Substitutions in a nanobody against an anti-sigma factor antagonist

The target is an anti-sigma factor antagonist from Negativicutes: MHYGDKKEKNGSALTLTLIGKLSVLEAKELSKVVDEELSDVNDLTLDLKELTYVSSAGLRVLLTAQNIMDDAGGTMKLLNVSPFIMDVLKLTGFNKFMNIEN

The starting nanobody, numbered sequentially along the chain: EVQLLESGGGEVQPGGSLRLSCAASGFTFSDYIMSWYRQAPGKQREWVSVIFDDGSTQYAESVKGRFTISRDNAKNTLYLQMSSLRAEDTAVYYCAKIDLDEIGPDGKAVVYWGQGTLVTVKP

Modelled complex:
């Protein structure tokens, strides 16, 4: 169960829209999607326009998703990252290895 | 009070190795993301490596394969094992606790920094 999140799949392109907070419970739900639904995905997009907070558990799931996509030879990108979320990504070094498009 | 005390810096020849330690106190160490940063003379502080509470890690590209971050939760200590050191690794190395649940007066996540330990790799 997710907190307002949305999935849109078009062929091998998957877009996940994350809304609100990516806290422990939301991270667990996203982890299931990442673990179970990326096998036929070439292009993963996370739309973060409505994301206001990310926990350490949430960051771990984003790292896992990036690693899965890298291992599969696909791509992953983050869209519409707010200044606050961007600061968190920079503090943890995520901006150095993730593709961020605003 | 959060305290981070780095040690293990020193002078080393190119190709050498050092192990940095960061003794942590004042918080439940095992619950938090810990990171190493470094600042070379005249440069901005740059991210080196991160270790999550579950032990997962990531590294800056410039150190991948040469540096290893680790933690000992029983000793409340963060480590950075550095090998194959190069002159460009010369910097003050900082231990950092990143608190994603705490927002500072500037509206940003709070980072607690140690005092730093100097690593000098001779040219």
């Amino acid at each position: 169960m997710h907190y307002g999140d949305k999935k849109e799949k078009n062929g091998s392109a998957l877009t996940l829209t994350l809304i609100g907070k990516l806290s422990v419970l939301e991270a667990k739900e996203l982890s299931k999607v990442v673990d179970e639904e990326l096998s036929d995905v070439n292009d993963l997009t996370l739309d973060l326009k409505e994301l206001t907070y990310v926990s350490s558990a949430g960051l771990r799931v984003l790292l896992t998703a990036q690693n899965i996509m890298d291992d599969a030879g696909g791509t992953m990108k983050l869209l519409n990252v707010s200044p606050f979320i961007m600061d968190v990504l920079k503090l943890t070094g995520f901006n150095k290895f993730m593709n961020i498009e605003n | 009070e959060v305290q981070l005390l780095e040690s293990g810096g020193g002078e080393v020849q190119p190709g050498g190795s050092l192990r940095l330690s960061c003794a942590a106190s004042g918080f439940t160490f095992s619950d938090y993301i810990m990171s190493w940063y470094r600042q070379a003379p005249g440069k901005q502080r740059e991210w080196v490596s991160v270790i999550f509470d579950d032990g997962s890690t990531q590294y800056a590209e410039s150190v991948k394969g040469r540096f290893t971050i680790s933690r000992d939760n029983a000793k409340n200590t963060l480590y950075l094992q550095m090998s194959s050191l190069r002159a460009e690794d010369t910097a003050v190395y900082y231990c950092a606790k990143i608190d994603l649940d705490e927002i500072g007066p500037d509206g940003k996540a709070v980072v607690y920094w140690g005092q730093g330990t100097l690593v000098t790799v001779k040219p």

Every structure and binding outcome described here comes from prediction, and none has been measured.

The first mutant carries F52V in CDR2, where the binder's F52 rests against target L59, R60 and F94. It is predicted to bind about as well as the starting design, which remains the baseline. V52 keeps target R60 and F94 and reaches L63, while binder I33 takes over the contact with target L59. Neighboring residues seem able to make up for the missing ring.

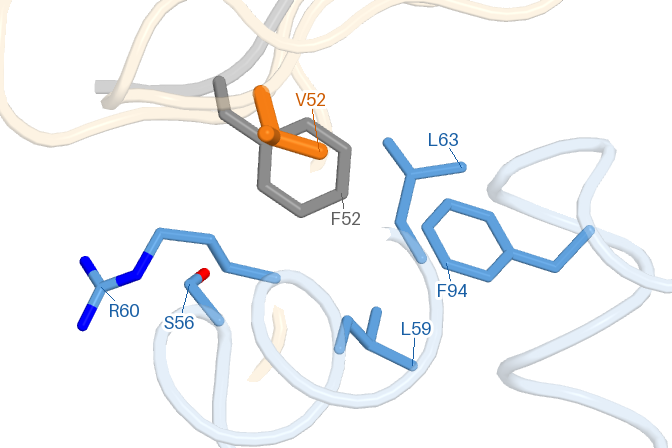
F52V near target L59, R60, L63 and F94, with the old side chain in gray, the new one in orange and target residues in blue. In every panel, a dashed line is a polar contact in that particular model; a bond that most other predictions lack is treated as absent in the text.

The next mutant combines D54E, D101Y and I103L. Binder D54 forms a salt bridge with target R60, while in CDR3 D101 hydrogen-bonds to target Y53 and I103 lies against target F84. The combination is computed to be unfavorable and is dropped. No reliable binding pose emerges, so the loss cannot be traced to a particular contact.

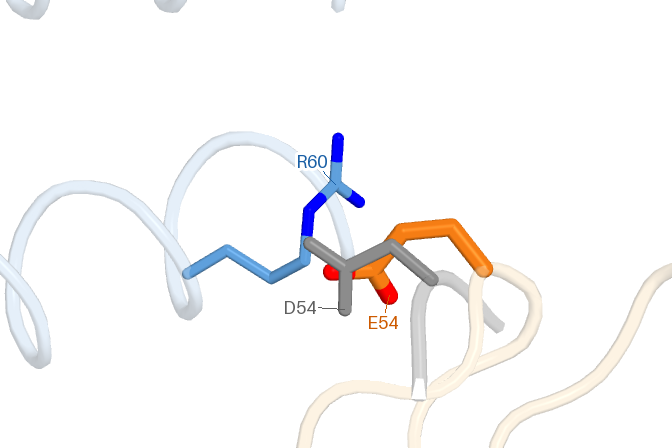
D54E beside target R60.

D53S, Q58R and I103T come together. Binder D53 also pairs with target R60, Q58 lies against target L63 and F97, and I103 meets target F84. The set is predicted to diminish binding and is not kept. Its placement on the target is uncertain, though removing an acid and adding a base may suit the region around target R60 poorly.

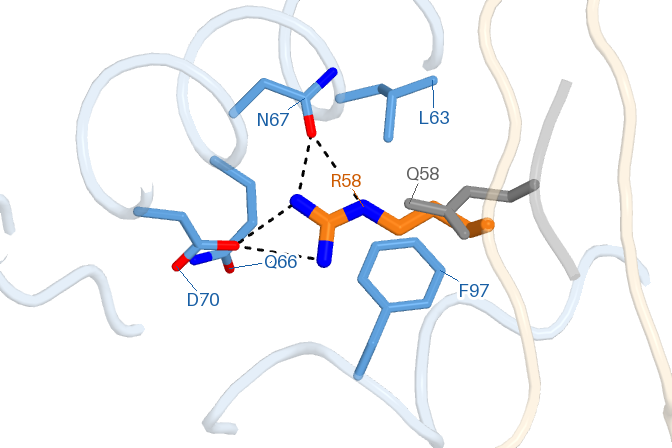
Q58R with target L63, Q66, N67, D70 and F97.

D101E lengthens the binder acid that hydrogen-bonds to target Y53. The substitution is computed to be neutral, and the baseline stands. E101 only grazes that tyrosine, while binder L100 gains contact with target L59. Either the hydrogen bond contributes little or the new packing offsets its loss.

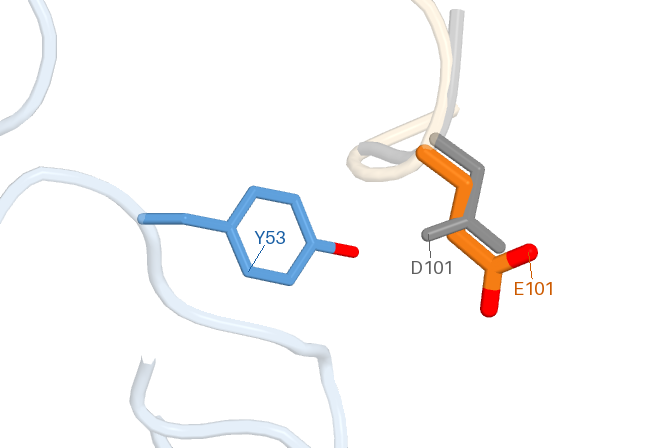
D101E beside target Y53.

V50L, F52K and Q58M all fall in CDR2. Binder V50 brushes target T92, F52 covers target L59, R60 and F94, and Q58 meets target L63 and F97. This mutant is predicted to bind far worse and is discarded. It has no dependable pose. A lysine near target R60 could be repelled, but the three effects cannot be separated.

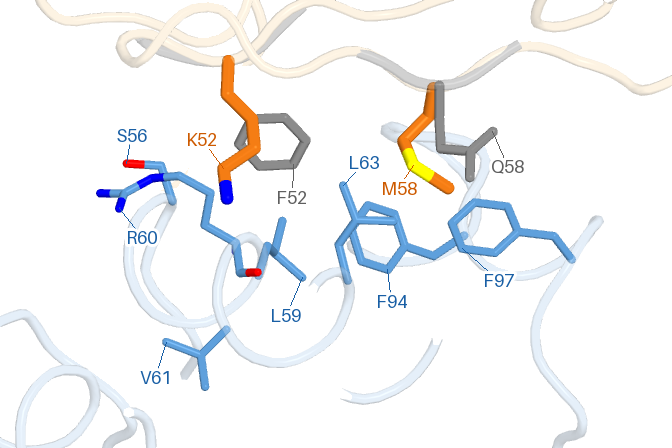
F52K and Q58M laid onto the baseline pose, near target L59, R60, L63, F94 and F97.

Another mutant carries D53L, I98T and I103R. These replace a salt-bridge partner of target R60, an isoleucine lying on target L91 and T92, and another lying on target F84. Together they are predicted to impair binding, and none is retained. The complex is too uncertain to read, although giving up a charge pair and two nonpolar side chains is a plausible cost.

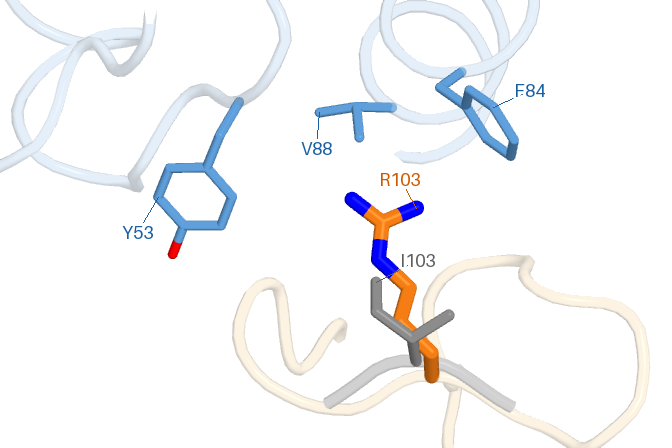
I103R with target Y53, F84 and V88.

F52Y, L100V and D101I span two loops. Binder F52 sits on target L59, R60 and F94, L100 on target S55, S56 and V88, and D101 bonds to target Y53. The trio is computed to be strongly unfavorable, leaving the starting design as the baseline. Without a trustworthy pose, the contacts offer no explanation.

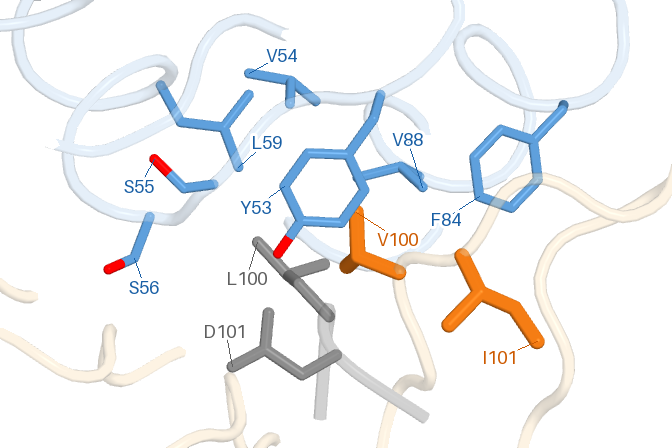
L100V and D101I near target Y53, S55, S56 and V88.

A109N changes a CDR3 alanine that lightly touches target F84, V88 and L91. It is predicted to improve binding, and this mutant becomes the baseline. N109 touches the same residues just as lightly. The gain belongs to this one substitution, but the contacts do not show why.

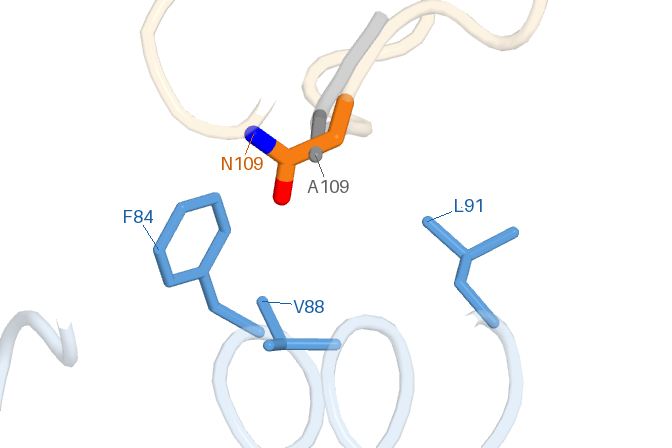
A109N with target F84, V88 and L91.

On that background come S56Y, I98Y and E102V. Binder S56 and E102 have no consistent target contact, while I98 lies on target L91 and T92. The mutant is predicted to bind much worse and is set aside. No pose can be assigned with confidence, and any of the substitutions, or their combination, could be responsible.

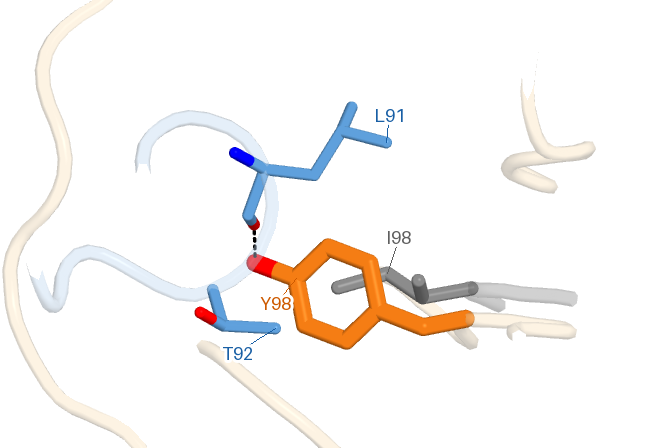
I98Y beside target L91 and T92.

Y32T in CDR1 is paired with F52N and D53T in CDR2. Binder Y32 makes no lasting contact, F52 lies on target L59, R60 and F94, and D53 forms a salt bridge with target R60. The set is predicted to boost binding greatly, and all three substitutions enter the baseline.

The nanobody now sits differently. Its N52 meets target L63 and hydrogen-bonds to target T64, and its T53 rests on target R60. In CDR1, the D31 backbone bonds to that arginine, and I33 moves from target S56 to L59 and R60. Binder W47 loses target T92, and D54 stops packing against target R60. The smaller side chains may permit a better seating of both loops, though no single substitution can be credited.

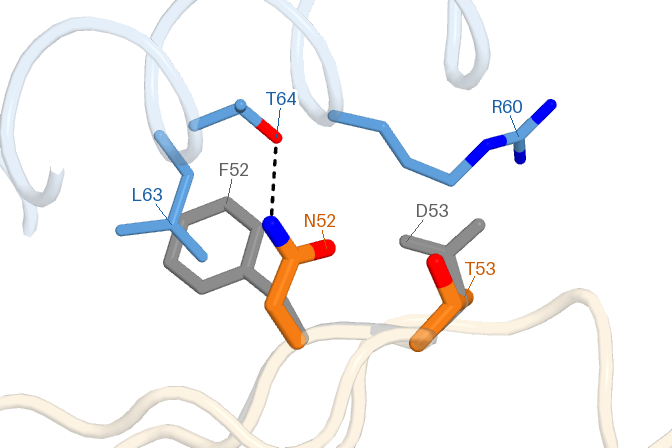
F52N and D53T with target R60, L63 and T64, the previous binder laid onto the new pose.

L100K, G107Y and N109L all lie in CDR3. In the shifted pose, binder L100 nestles among target V54, S55, S56, L59 and V88, with backbone hydrogen bonds to target Y53 and S56. Binder G107 has no regular partner, and N109 skims target V88 and L91. The mutant is predicted to bind worse and is dropped. K100 keeps only the backbone bond to target S56, while Y107 reaches target K21 and Y53, and L109 meets target S56 and L59. These additions probably fail to repay the loss of the leucine's packing.

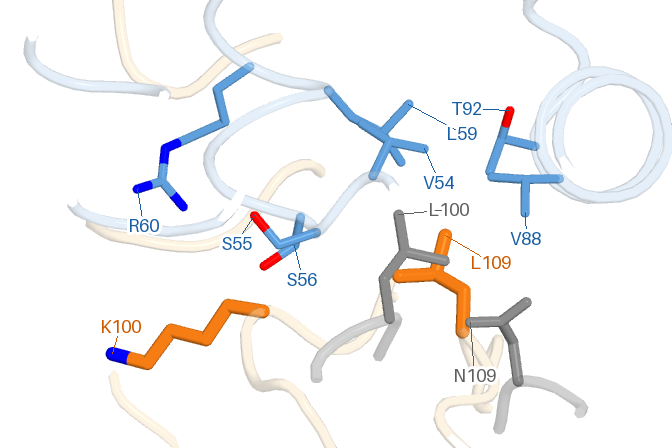
L100K and N109L near target V54, S55, S56, L59 and V88, the previous binder laid onto the new pose.

D31F, N52D and D106W put one substitution in each CDR. The binder's D31 backbone bonds to target R60, N52 touches target L63 and bonds to T64, and binder D106 has no stable contact. The combination is computed to be highly unfavorable and is not adopted. D52 forms a salt bridge with target R60 but loses the bond to T64. Binder F31 and T53 both let go of the arginine, and W106 only grazes target Y53. The new charge pair appears unable to replace the lost hydrogen bonds and packing.

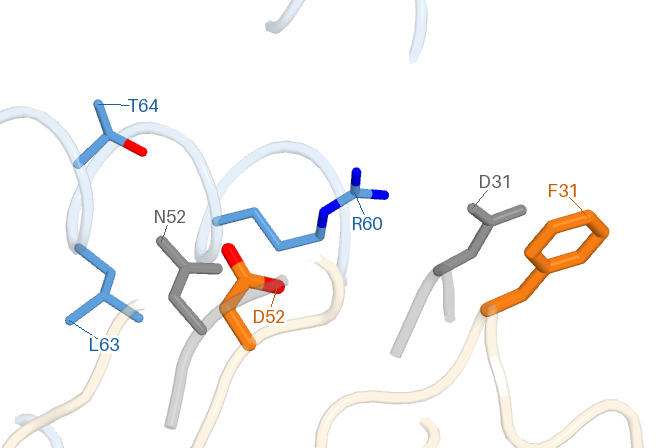
N52D and D31F with target R60, L63 and T64.

The next mutant carries T57Y, I98Y and G107V. Binder T57 brushes target N67, I98 lies on target L91 and T92, and G107 has no regular contact. The set is computed to be favorable and becomes the baseline. Y98 lies against target L59, T92 and F94, hydrogen-bonds to the T92 backbone, and uses its own backbone to bond to target S56. V107 picks up target F84, while Y57 stays peripheral. Binder I33 gains target F94, and V110 replaces V111 against target L91.

Fuller coverage of the target's hydrophobic surface is the likely benefit. I98Y also appears in an earlier, strongly unfavorable mutant, so its effect may depend on the shifted pose or on the accompanying substitutions.

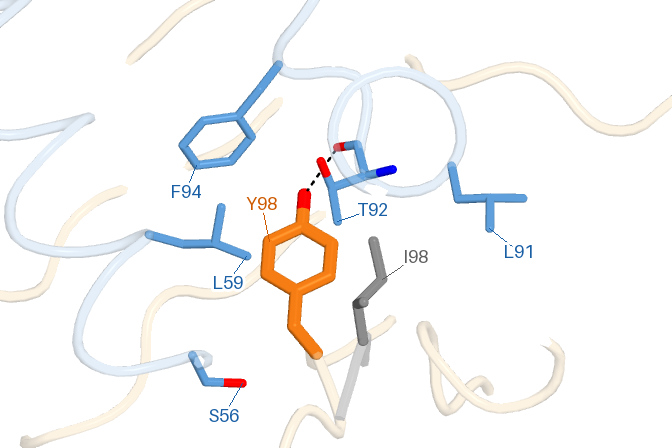
I98Y with target S56, L59, L91, T92 and F94.

S56Q, Q58V and V110W follow. Binder S56 and Q58 both now hydrogen-bond to target N67, Q58 also bonds to target D70 and touches F97, and binder V110 rests on target L91. The substitutions are predicted to diminish binding sharply and are discarded. Q56 bonds to target T64 instead, V58 merely lies against target L63 and F97, and W110 spreads over target F84, V88 and L91. Binder Y98 loses target L59 and F94. The added packing seems a poor exchange for these contacts and the original hydrogen bonds.

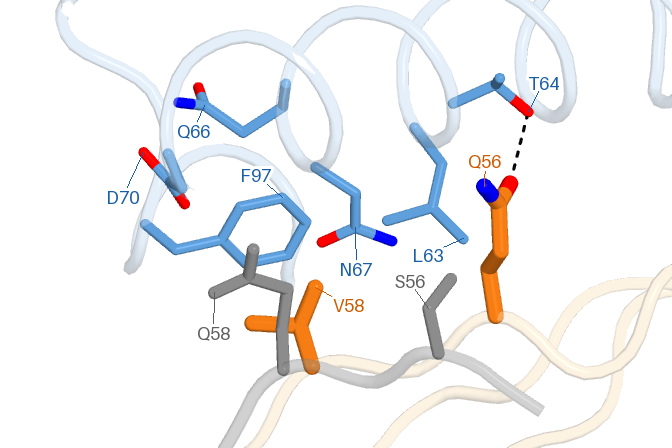
Q58V and S56Q near target L63, T64, N67, D70 and F97.

Y57S, D101N and I103Q alter the edges of the interface. Binder Y57 and I103 lightly touch target N67 and K21 respectively, and the D101 backbone bonds to target Y53. Predicted binding is essentially unchanged, so the baseline stays. N101 keeps the backbone bond, S57 still brushes target N67, and Q103 grazes target Y53. These side chains probably contribute little in this pose.

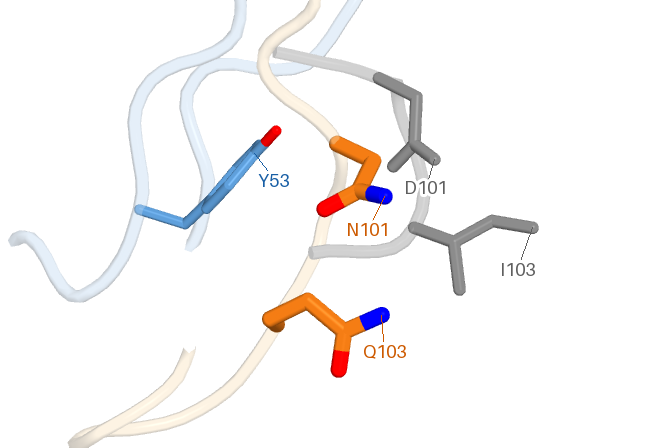
D101N and I103Q beside target Y53.

Q58T alone replaces the binder glutamine that bonds to target N67 and D70 and leans on F97. It is predicted to impair binding severely, and Q58 stays. T58 still touches target F97 but makes neither hydrogen bond, and binder Y98 again loses target L59 and F94. Threonine is polar, but it is probably too short to stand in for an amide that can both donate and accept hydrogen bonds at a distance.

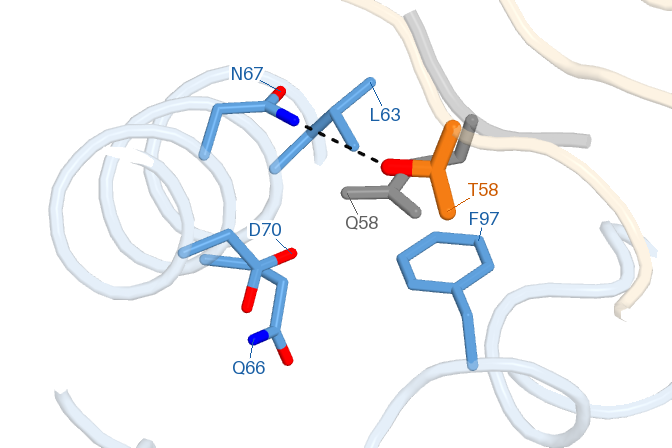
Q58T with target L63, Q66, N67, D70 and F97.

N52L puts a leucine in place of the binder asparagine that touches target L63 and hydrogen-bonds to T64. The mutant is predicted to bind far worse and is not kept. No convincing pose is found. Leucine is similar in size but has no polar group, which suggests that the shifted pose relies on the bond to target T64, even though the original pose accommodates phenylalanine or valine here.

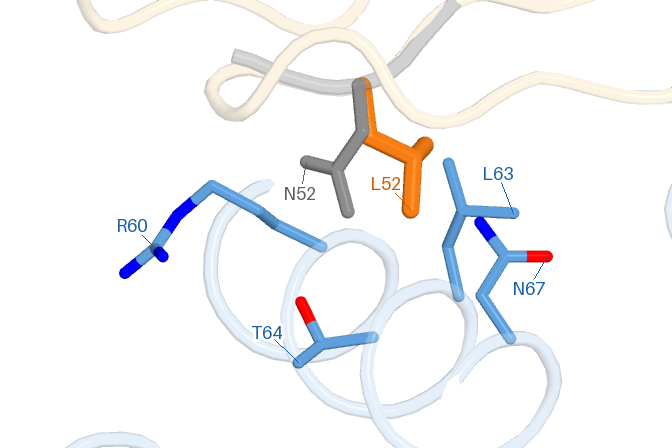
N52L laid onto the baseline pose, with target R60, L63, T64 and N67.

G104L adds a side chain to a CDR3 glycine that skims target Y53. It is computed to make no real difference, and the glycine is retained. L104 has only glancing contact with target Y53 and F84, so there appears to be room here but little to grip.

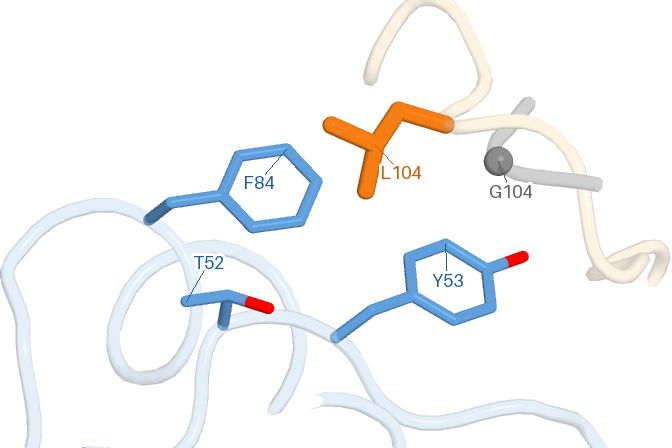
G104L near target T52, Y53 and F84.

I51D, S56F and D101W are tried together. Binder I51 brushes target L63, binder S56 bonds to target N67, and the D101 backbone bonds to target Y53. The set is computed to be very unfavorable and is dropped. F56 lies across target L63, T64 and N67 without the serine's hydrogen bond, D51 has no lasting contact, and W101 keeps its backbone bond. Binder Y37 loses its bond to target T92, and Y98 loses target S56 and L59. Bulk at 56 or a charge at the normally inward-facing position 51 may unsettle the wider interface.

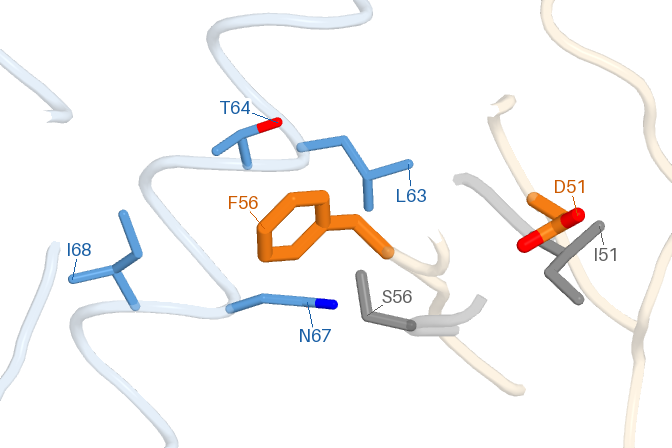
S56F and I51D with target L63, T64, N67 and I68.

The best design overall carries Y32T, F52N, D53T, T57Y, I98Y, G107V and A109N. It is predicted to bind far better than the starting nanobody, and its interface is modelled with confidence.

Its sequence is: EVQLLESGGGEVQPGGSLRLSCAASGFTFSDTIMSWYRQAPGKQREWVSVINTDGSYQYAESVKGRFTISRDNAKNTLYLQMSSLRAEDTAVYYCAKYDLDEIGPDVKNVVYWGQGTLVTVKP

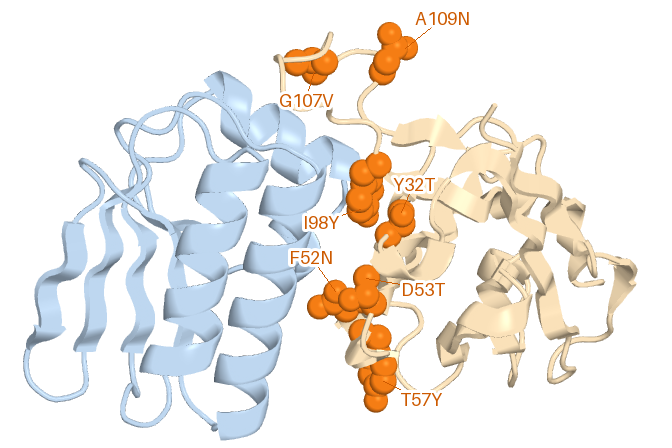
The whole final complex, with the target in pale blue, the binder in pale orange and side chains that differ from the start as orange spheres.

Against this target, the predictions favor a polar CDR2 edge along the helix bearing target T64, N67 and D70. The clearest preferences are for amides at binder 52 and 58, each supported by a single substitution. A small hydrogen-bonding serine suits binder 56, although it is only tested alongside other changes. Asparagine is favored over alanine at binder 109 for reasons the contacts leave open.

Beside that edge, the predictions favor hydrophobic cover. Binder I33 and Y98 share target L59 and F94, binder L100 lies on target S55, S56 and L59, and binder V107 and V110 meet target F84 and L91. Binder W47 and V50 cover target F97, while framework Y37 bonds to the backbone of target L91 and T92. Binder 57, 101, 103 and 104 tolerate some variation. The changes to avoid, by these predictions, are a nonpolar residue at binder 52 in the final pose and a short, branched one at 58, and less certainly an acid at 51 or 52, bulk at 56 or a charge at 100.